# Fitting a minibinder to a Methylotenera phosphopantetheine-binding protein

The surface this binder covers is a largely helical patch on a phosphopantetheine-binding protein from Methylotenera. The target's Leu47, Phe50 and Phe54 form a hydrophobic ridge, bordered by its acidic Asp45, Asp48, Asp51 and Glu57, its basic Lys25 and Lys63, and its polar Ser46 and Asn66. The binder, an 84-residue miniprotein, lays its second and third helices against this ridge.

Target sequence: MTINEKKIPSVEEVSNALAKMIADKMEIDITTVLPESNLQELGLDSLDTFDIIFSAEDYFKIKVPNDQVKITTLQDVAVLVHQLILSQKS

Starting binder sequence: SNELRRQIRRTLGEIRRIVAGAPFPEEDRDLAREVIAEAEGILANPDASYDELLDALERTEYLERLLPEKAPRLAAEAARAANN

All structures and outcomes here are computed at the binding interface, and none is measured. Each trial edits the binder and is compared with the parent sequence, meaning the best design up to that point.

## Trial 1: E27A/E34N/Y62F

With E27A/E34N/Y62F, predicted affinity falls far below that of the parent sequence. In the parent, Glu27 on helix 2 sits near the target's like-charged Asp48, Glu34 rests on its Phe54, and Tyr62 on helix 3 touches its Phe50 and Val69. The variant has no reliable docked position, so contacts cannot tell us which edit is responsible.

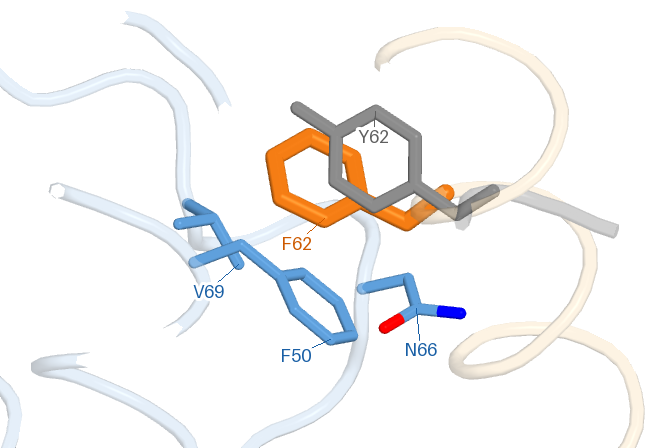
Y62F beside target Phe50, Asn66 and Val69, with the old side chain gray, the new one orange and target residues blue, as in all the close-ups. Each close-up shows one of several predicted models, with close polar atoms joined by dashes; a bond that most other predictions lack is treated as absent in the text.

## Trial 2: E34R/R59K/Y62I

For E34R/R59K/Y62I, the computed binding verdict is favorable. Position 34 gives up packing on target Phe54 and, as arginine, forms a salt bridge with target Asp51. Lys59 on helix 3 does what the arginine did, lying on the target's two phenylalanines and pairing with its Glu57. Ile62 stays on target Phe50 but trades Val69 for Asn66. The new salt bridge is a plausible source of the gain, though it is not tested alone. All three edits are carried forward.

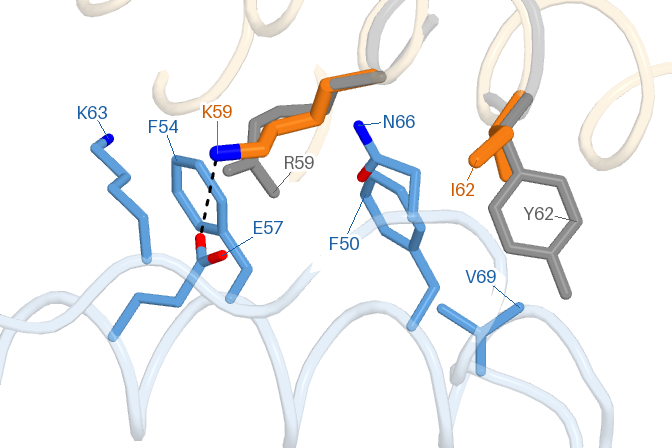
R59K and Y62I with target Phe50, Phe54, Glu57, Lys63, Asn66 and Val69.

## Trial 3: E27R

E27R is expected to strengthen the complex. In the parent, Glu27 pairs with target Lys25 but also faces the target's Asp48 and Asp51. Arginine reverses the situation, bridging to Asp48 while coming close to the like-charged Lys25. The acidic neighbors apparently matter more, even with the binder's Leu63 easing off target Phe50. Arg27 joins the parent sequence.

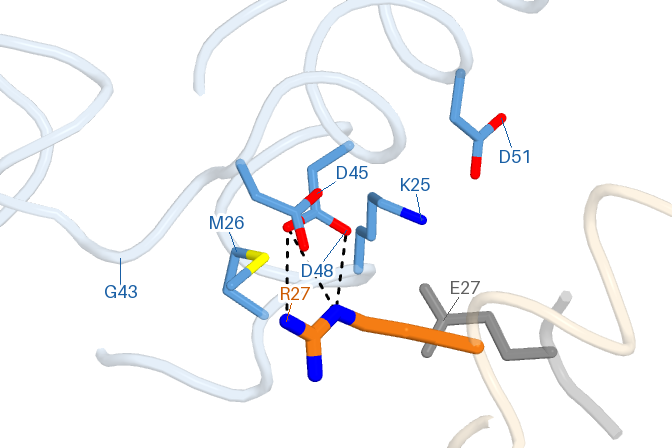
E27R among target Lys25, Met26, Gly43, Asp45, Asp48 and Asp51.

## Trial 4: L31V

In terms of predicted binding, L31V is neither a gain nor a loss. Leu31 lies in the middle of the helix 2 face, against target Leu47, Phe50 and Asp51. Valine reaches the same residues, which probably explains why the shorter side chain is tolerated. The parent keeps its leucine.

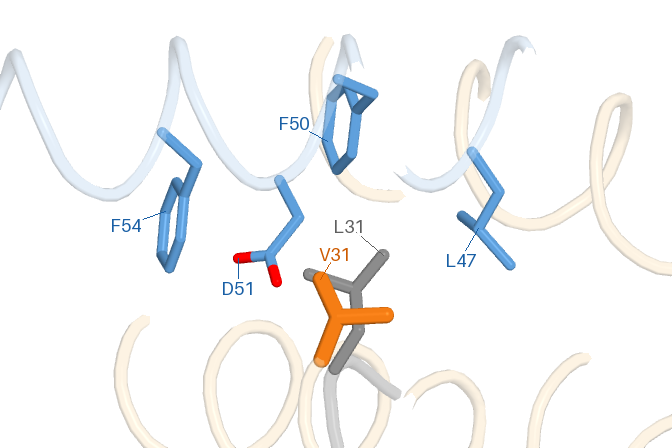
L31V against target Leu47, Phe50, Asp51 and Phe54.

## Trial 5: D28P/L31F/E58I

D28P/L31F/E58I reduces modelled target engagement. Phe31 extends the leucine's contacts to target Phe54. Pro28 removes a charge near the target's Asp45 and Asp48 but only grazes its Leu47, and Ile58 on helix 3 replaces a hydrogen bond to target Asn66 with simple packing. The binder's Arg27 also leaves target Asp48 for target Glu27. Proline may disturb helix 2, but the edits cannot be separated, and none is kept.

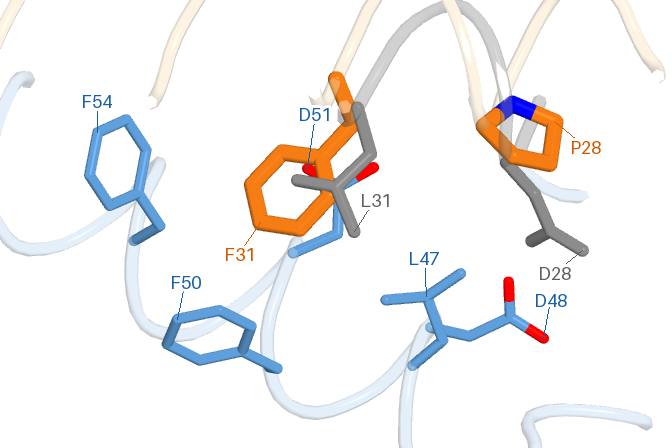
L31F and D28P with target Leu47, Asp48, Phe50, Asp51 and Phe54.

## Trial 6: R27K/I62T/L66I

R27K/I62T/L66I roughly retains the predicted affinity of the parent sequence. Lys27 preserves the salt bridge to target Asp48. Thr62 still touches target Phe50 and now hydrogen-bonds to Asn66, while Ile66 on helix 3 shifts from the target's Ser46 and Leu47 to its Leu47 and Phe50. Each replacement seems to do a comparable job, and the parent stands.

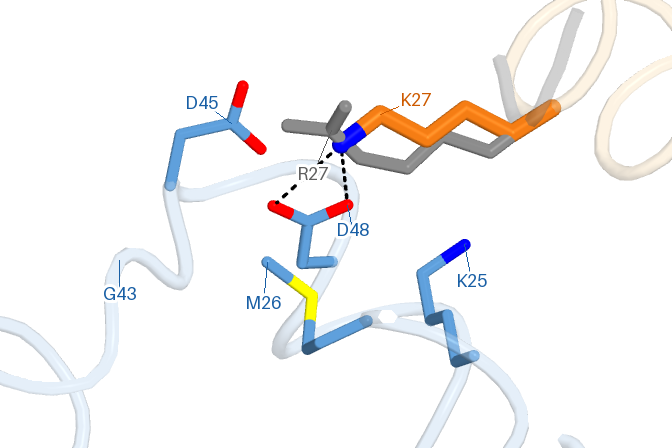
R27K near target Lys25, Met26, Gly43, Asp45 and Asp48.

## Trial 7: L31N/E38L/E58S

Looking at L31N/E38L/E58S, the predicted verdict is unfavorable. Asn31 hydrogen-bonds to target Lys25 and Asp48 but loses the leucine's contact with Phe50. Leu38 on helix 2 stays on target Phe54, and Ser58 keeps the hydrogen bond to target Asn66. My inference is that polar bonds at 31 do not repay the lost hydrophobic cover, especially as the binder's Leu67 also leaves target Leu47. The edits are dropped.

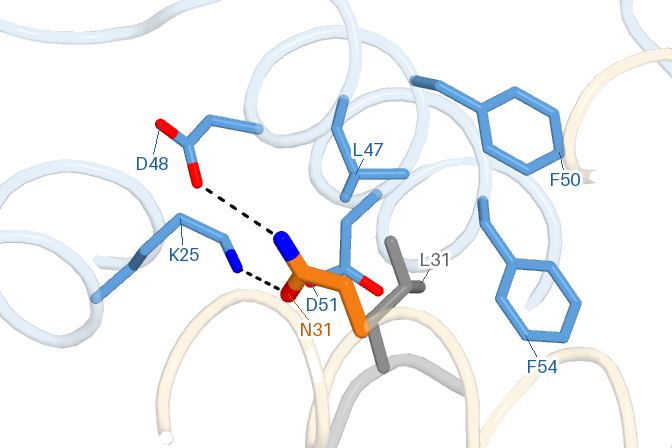
L31N with target Lys25, Leu47, Asp48, Phe50, Asp51 and Phe54.

## Trial 8: R27E/L31I/V35I

R27E/L31I/V35I is expected to weaken the complex greatly. Returning to glutamate at 27 forfeits the bridge to target Asp48 and leaves no persistent contact. Ile31 loses target Phe50, while Ile35 on helix 2 touches target Phe50 and Phe54 as valine did. The charge reversal undoes the edit of trial 3 and likely contributes, but the isoleucines may share the cost. The parent is unchanged.

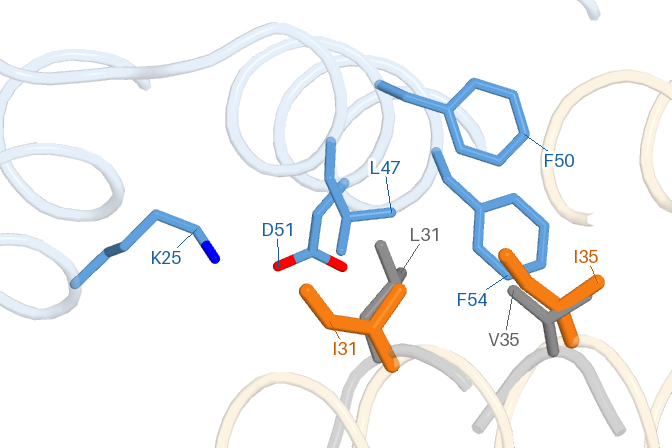
L31I and V35I with target Lys25, Leu47, Phe50, Asp51 and Phe54.

## Trial 9: V35A/D51F/L66R

For modelled binding, V35A/D51F/L66R is about level with the parent sequence. Ala35 loses target Phe50 and only brushes Phe54. Arg66 keeps the packing on target Ser46 and Leu47 and adds a hydrogen bond to the Ser46 backbone, while the binder's Leu63 settles on target Phe50. These gains may offset the smaller side chain at 35. The binder's own position 51 makes no lasting contact as either residue. Nothing is carried forward.

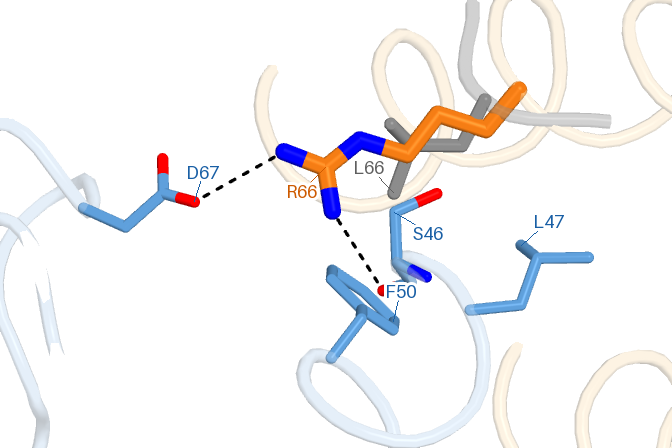
L66R beside target Ser46, Leu47, Phe50 and Asp67.

## Trial 10: D28A

The computed effect of D28A is negligible. Asp28 touches target Leu47 but lies near the like-charged Asp45 and Asp48, and alanine gives up both the packing and the repulsion, which may cancel. On helix 3, Arg73 takes over from Lys70 in pairing with target Asp45. The parent retains Asp28.

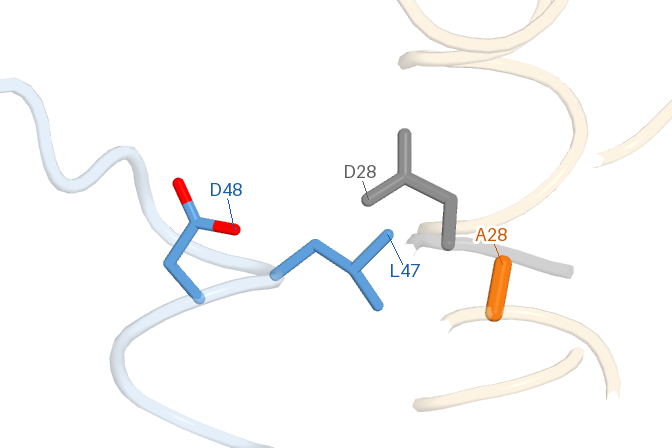
D28A near target Leu47 and Asp48.

## Trial 11: D30K/E58Q/L66Q

Under D30K/E58Q/L66Q, predicted affinity stays about where it was. Position 30 on helix 2 has no stable contact with either charge. Gln58 maintains the hydrogen bond to target Asn66, and Gln66 hydrogen-bonds to target Ser46 while still lying on Leu47. As in trial 9, the binder's position 66 appears able to take a long polar side chain. The parent stays.

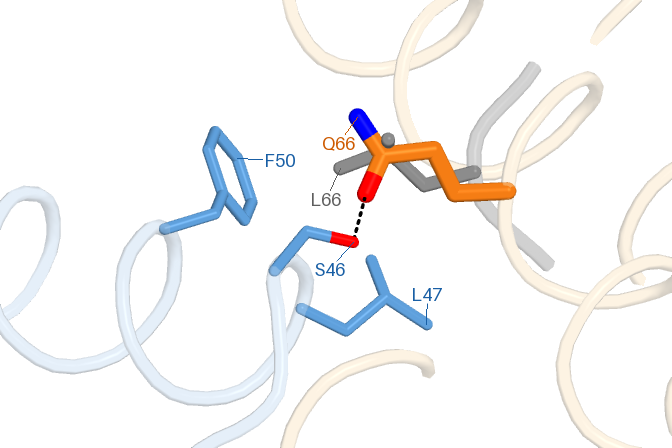
L66Q with target Ser46, Leu47 and Phe50.

## Trial 12: R27K/L31S/L63F

The modelled verdict on R27K/L31S/L63F is strongly unfavorable. Lys27 again bridges to target Asp48, and Phe63 on helix 3 packs against target Leu47 and Phe50, which the leucine only skimmed. Ser31, however, loses both of those residues and scarcely reaches target Asp51, and the binder's Val35 comes off target Phe54. Since lysine was tolerated in trial 6, I suspect the gap at 31, though Phe63 cannot be excluded. The edits are discarded.

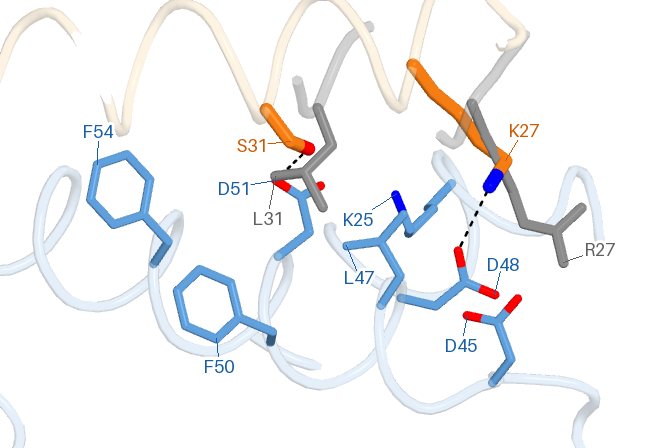
R27K and L31S with target Lys25, Asp45, Leu47, Asp48, Phe50, Asp51 and Phe54.

## Trial 13: V35L

V35L is predicted to weaken the complex severely. Val35 nestles against target Phe50 and Phe54, and with leucine there the binder has no convincing placement. Hydrophobic character alone is evidently not enough. Leucine's branching farther from the backbone may fit poorly against the rings, but there are no contacts to confirm that. Valine stays.

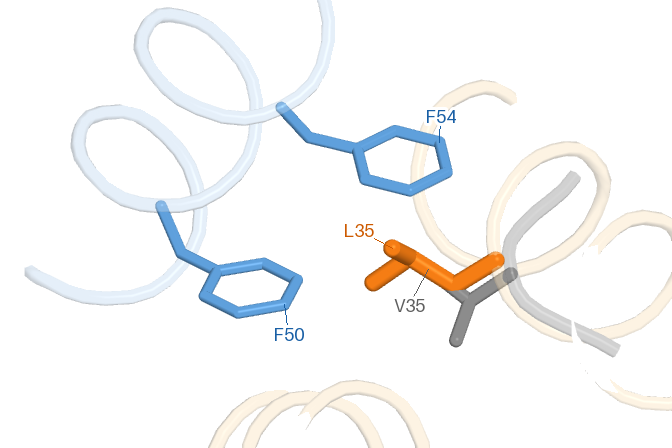
V35L, laid onto the parent's pose, beside target Phe50 and Phe54.

## Trial 14: R27F/E58D/L67Q

In computed binding, R27F/E58D/L67Q is a large step backward. The edits remove the charge that pairs with target Asp48, shorten the side chain that reaches target Asn66, and put a polar group where Leu67, on helix 3, covers target Leu47. Any of these could matter, and the predicted arrangement is too uncertain to say which. None is adopted.

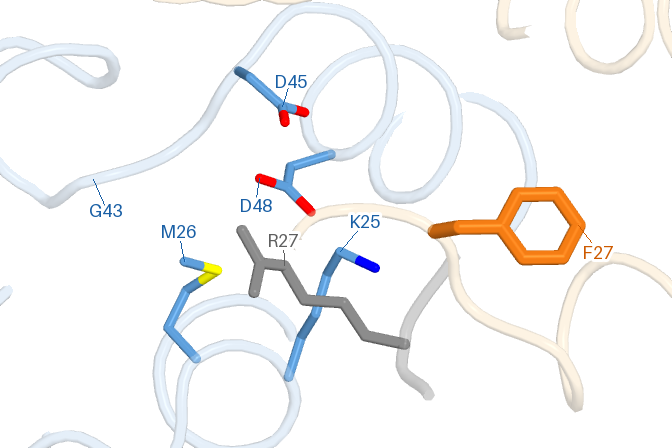
R27F, superposed on the parent's pose, with target Lys25, Met26, Gly43, Asp45 and Asp48.

## Trial 15: R27Q/K59P/L63T

R27Q/K59P/L63T sharply reduces predicted engagement. Gln27 and Pro59 lack the charges that pair with target Asp48 and Glu57, and Thr63 replaces a leucine lightly touching target Leu47 and Phe50. Proline within helix 3 also removes a backbone hydrogen-bond donor and could bend the helix. These remain chemical guesses, because no dependable pose emerges. The parent stands.

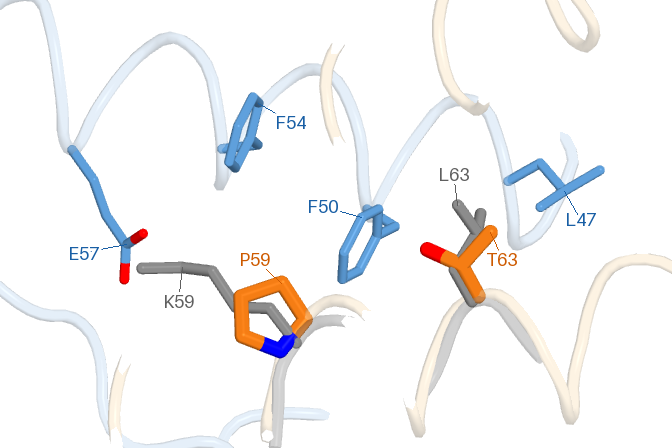
K59P and L63T, placed on the parent's pose, with target Leu47, Phe50, Phe54 and Glu57.

## Trial 16: V35K/E38M/I62Q

With V35K/E38M/I62Q, predicted affinity is diminished. Lys35 still lies on target Phe50 and Phe54, but brings a charge to that hydrophobic surface without gaining a salt bridge. Met38 loses the glutamate's contact with target Phe54, and Gln62 keeps target Phe50 but lets go of Asn66. The loss may be spread across all three edits, which are set aside.

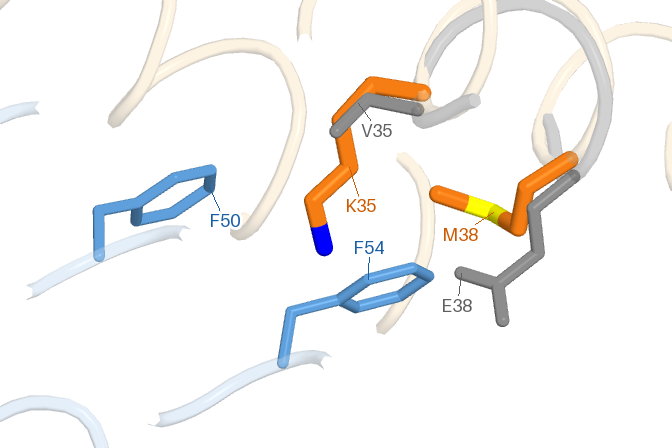
V35K and E38M beside target Phe50 and Phe54.

## Trial 17: L31W/I62H/L66Y

For L31W/I62H/L66Y, the computed verdict is heavily unfavorable. Rings replace aliphatic side chains that pack around target Leu47 and Phe50, on both binding helices at once. Crowding is a reasonable guess, but the variant docks too uncertainly to show it. The parent is retained.

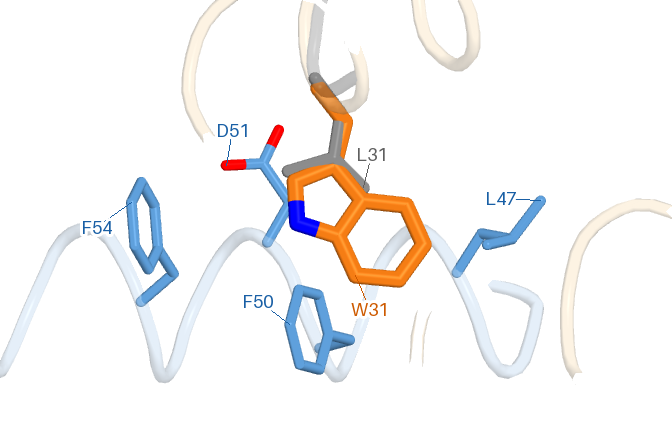
L31W, overlaid on the parent's pose, against target Leu47, Phe50, Asp51 and Phe54.

## Trial 18: L31F/V35M/E38W

L31F/V35M/E38W is expected to strengthen the complex. Phe31 keeps target Leu47, Phe50 and Asp51 and adds Phe54. Met35 lies on both target phenylalanines, and Trp38 puts a broad ring on Phe54 in place of a glutamate. Together these successive turns of helix 2 probably cover the ridge more fully, and unbranched methionine may adapt where leucine could not. Phe31 also appeared in the weaker trial 5 variant, so the credit belongs to the combination. All three edits enter the parent sequence.

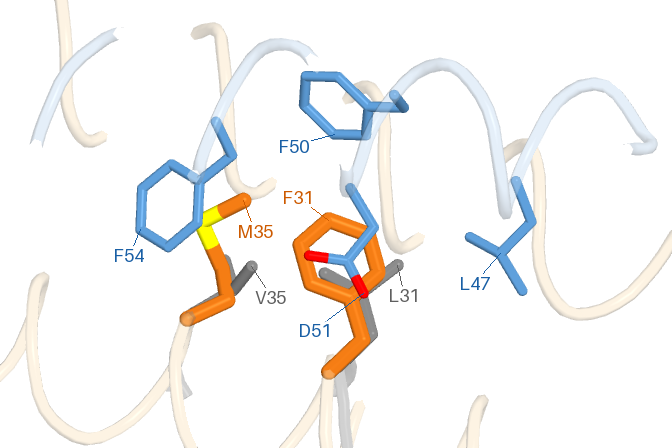
L31F and V35M on target Leu47, Phe50, Asp51 and Phe54.

## Trial 19: F31Q/R34Q/I62L

In terms of predicted binding, F31Q/R34Q/I62L is a major setback. Gln31 touches only target Asp51, abandoning Leu47, Phe50 and Phe54. Gln34 loses the salt bridge to that same aspartate, and Leu62 keeps target Phe50 but not Asn66, which also loses its hydrogen bond from the binder's Glu58. Losing central packing and a charge pair together likely accounts for much of the drop. The parent is kept.

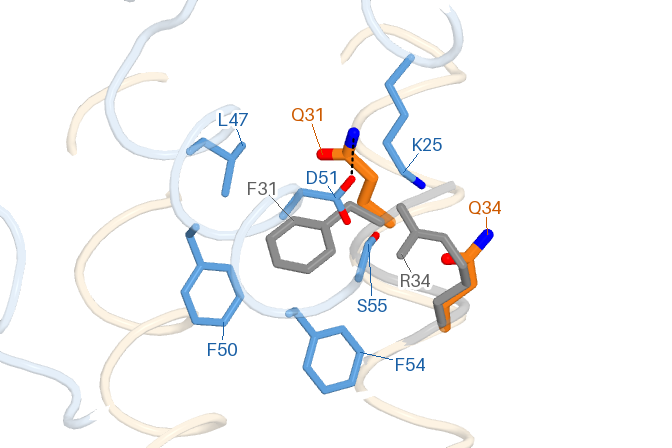
F31Q and R34Q with target Lys25, Leu47, Phe50, Asp51, Phe54 and Ser55.

## The resulting design: E27R/L31F/E34R/V35M/E38W/R59K/Y62I

The best design overall is that of trial 18, which also carries the edits of trials 2 and 3. It is predicted to bind far better than the starting design, with a confidently modelled interface.

Final binder sequence: SNELRRQIRRTLGEIRRIVAGAPFPERDRDFARRMIAWAEGILANPDASYDELLDALEKTEILERLLPEKAPRLAAEAARAANN

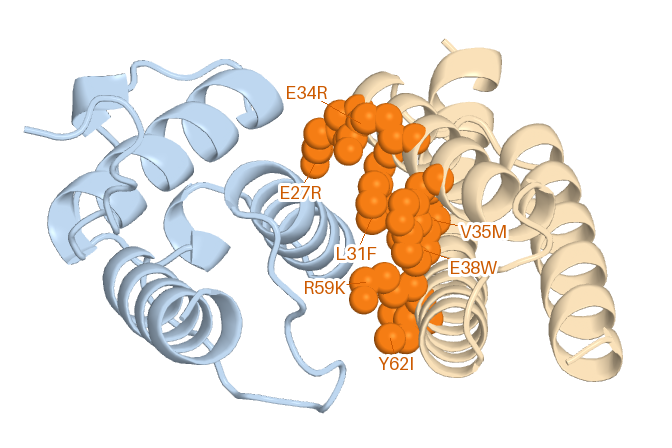
The whole final complex, with the target pale blue, the binder pale orange and side chains that differ from the start as orange spheres.

## What this target wants from a binder

The predictions favor hydrophobic cover over the target's Leu47, Phe50 and Phe54. The binder's Phe31, Met35 and Trp38 supply it best as a set, supported by Ile62, Leu66 and Leu67 on helix 3. Position 31 appears to need a nonpolar side chain that reaches target Phe50: valine serves as well as leucine, whereas every variant with a polar residue there fares worse. Position 35 seems sensitive to shape, since methionine works in combination but leucine alone is very costly.

Around the ridge, the predictions favor positive charges facing the target's acids. Binder Arg27 pairs with target Asp48, the one gain traced to a single edit, and lysine appears an acceptable substitute. Binder Arg34, Lys59 and Lys70 pair with target Asp51, Glu57 and Asp45, respectively. On the far side, binder Asp55 meets target Lys63, and binder Glu58 hydrogen-bonds to target Asn66. Binder positions 28, 30, 51 and 66 look more forgiving.

The predictions argue against an acid at binder position 27 and leucine at 35. Less certainly, because these come only in combinations, they also disfavor neutral residues at 27, polar residues at 31, lysine at 35, proline in either binding helix, and rings at 31, 62 and 66 all at once.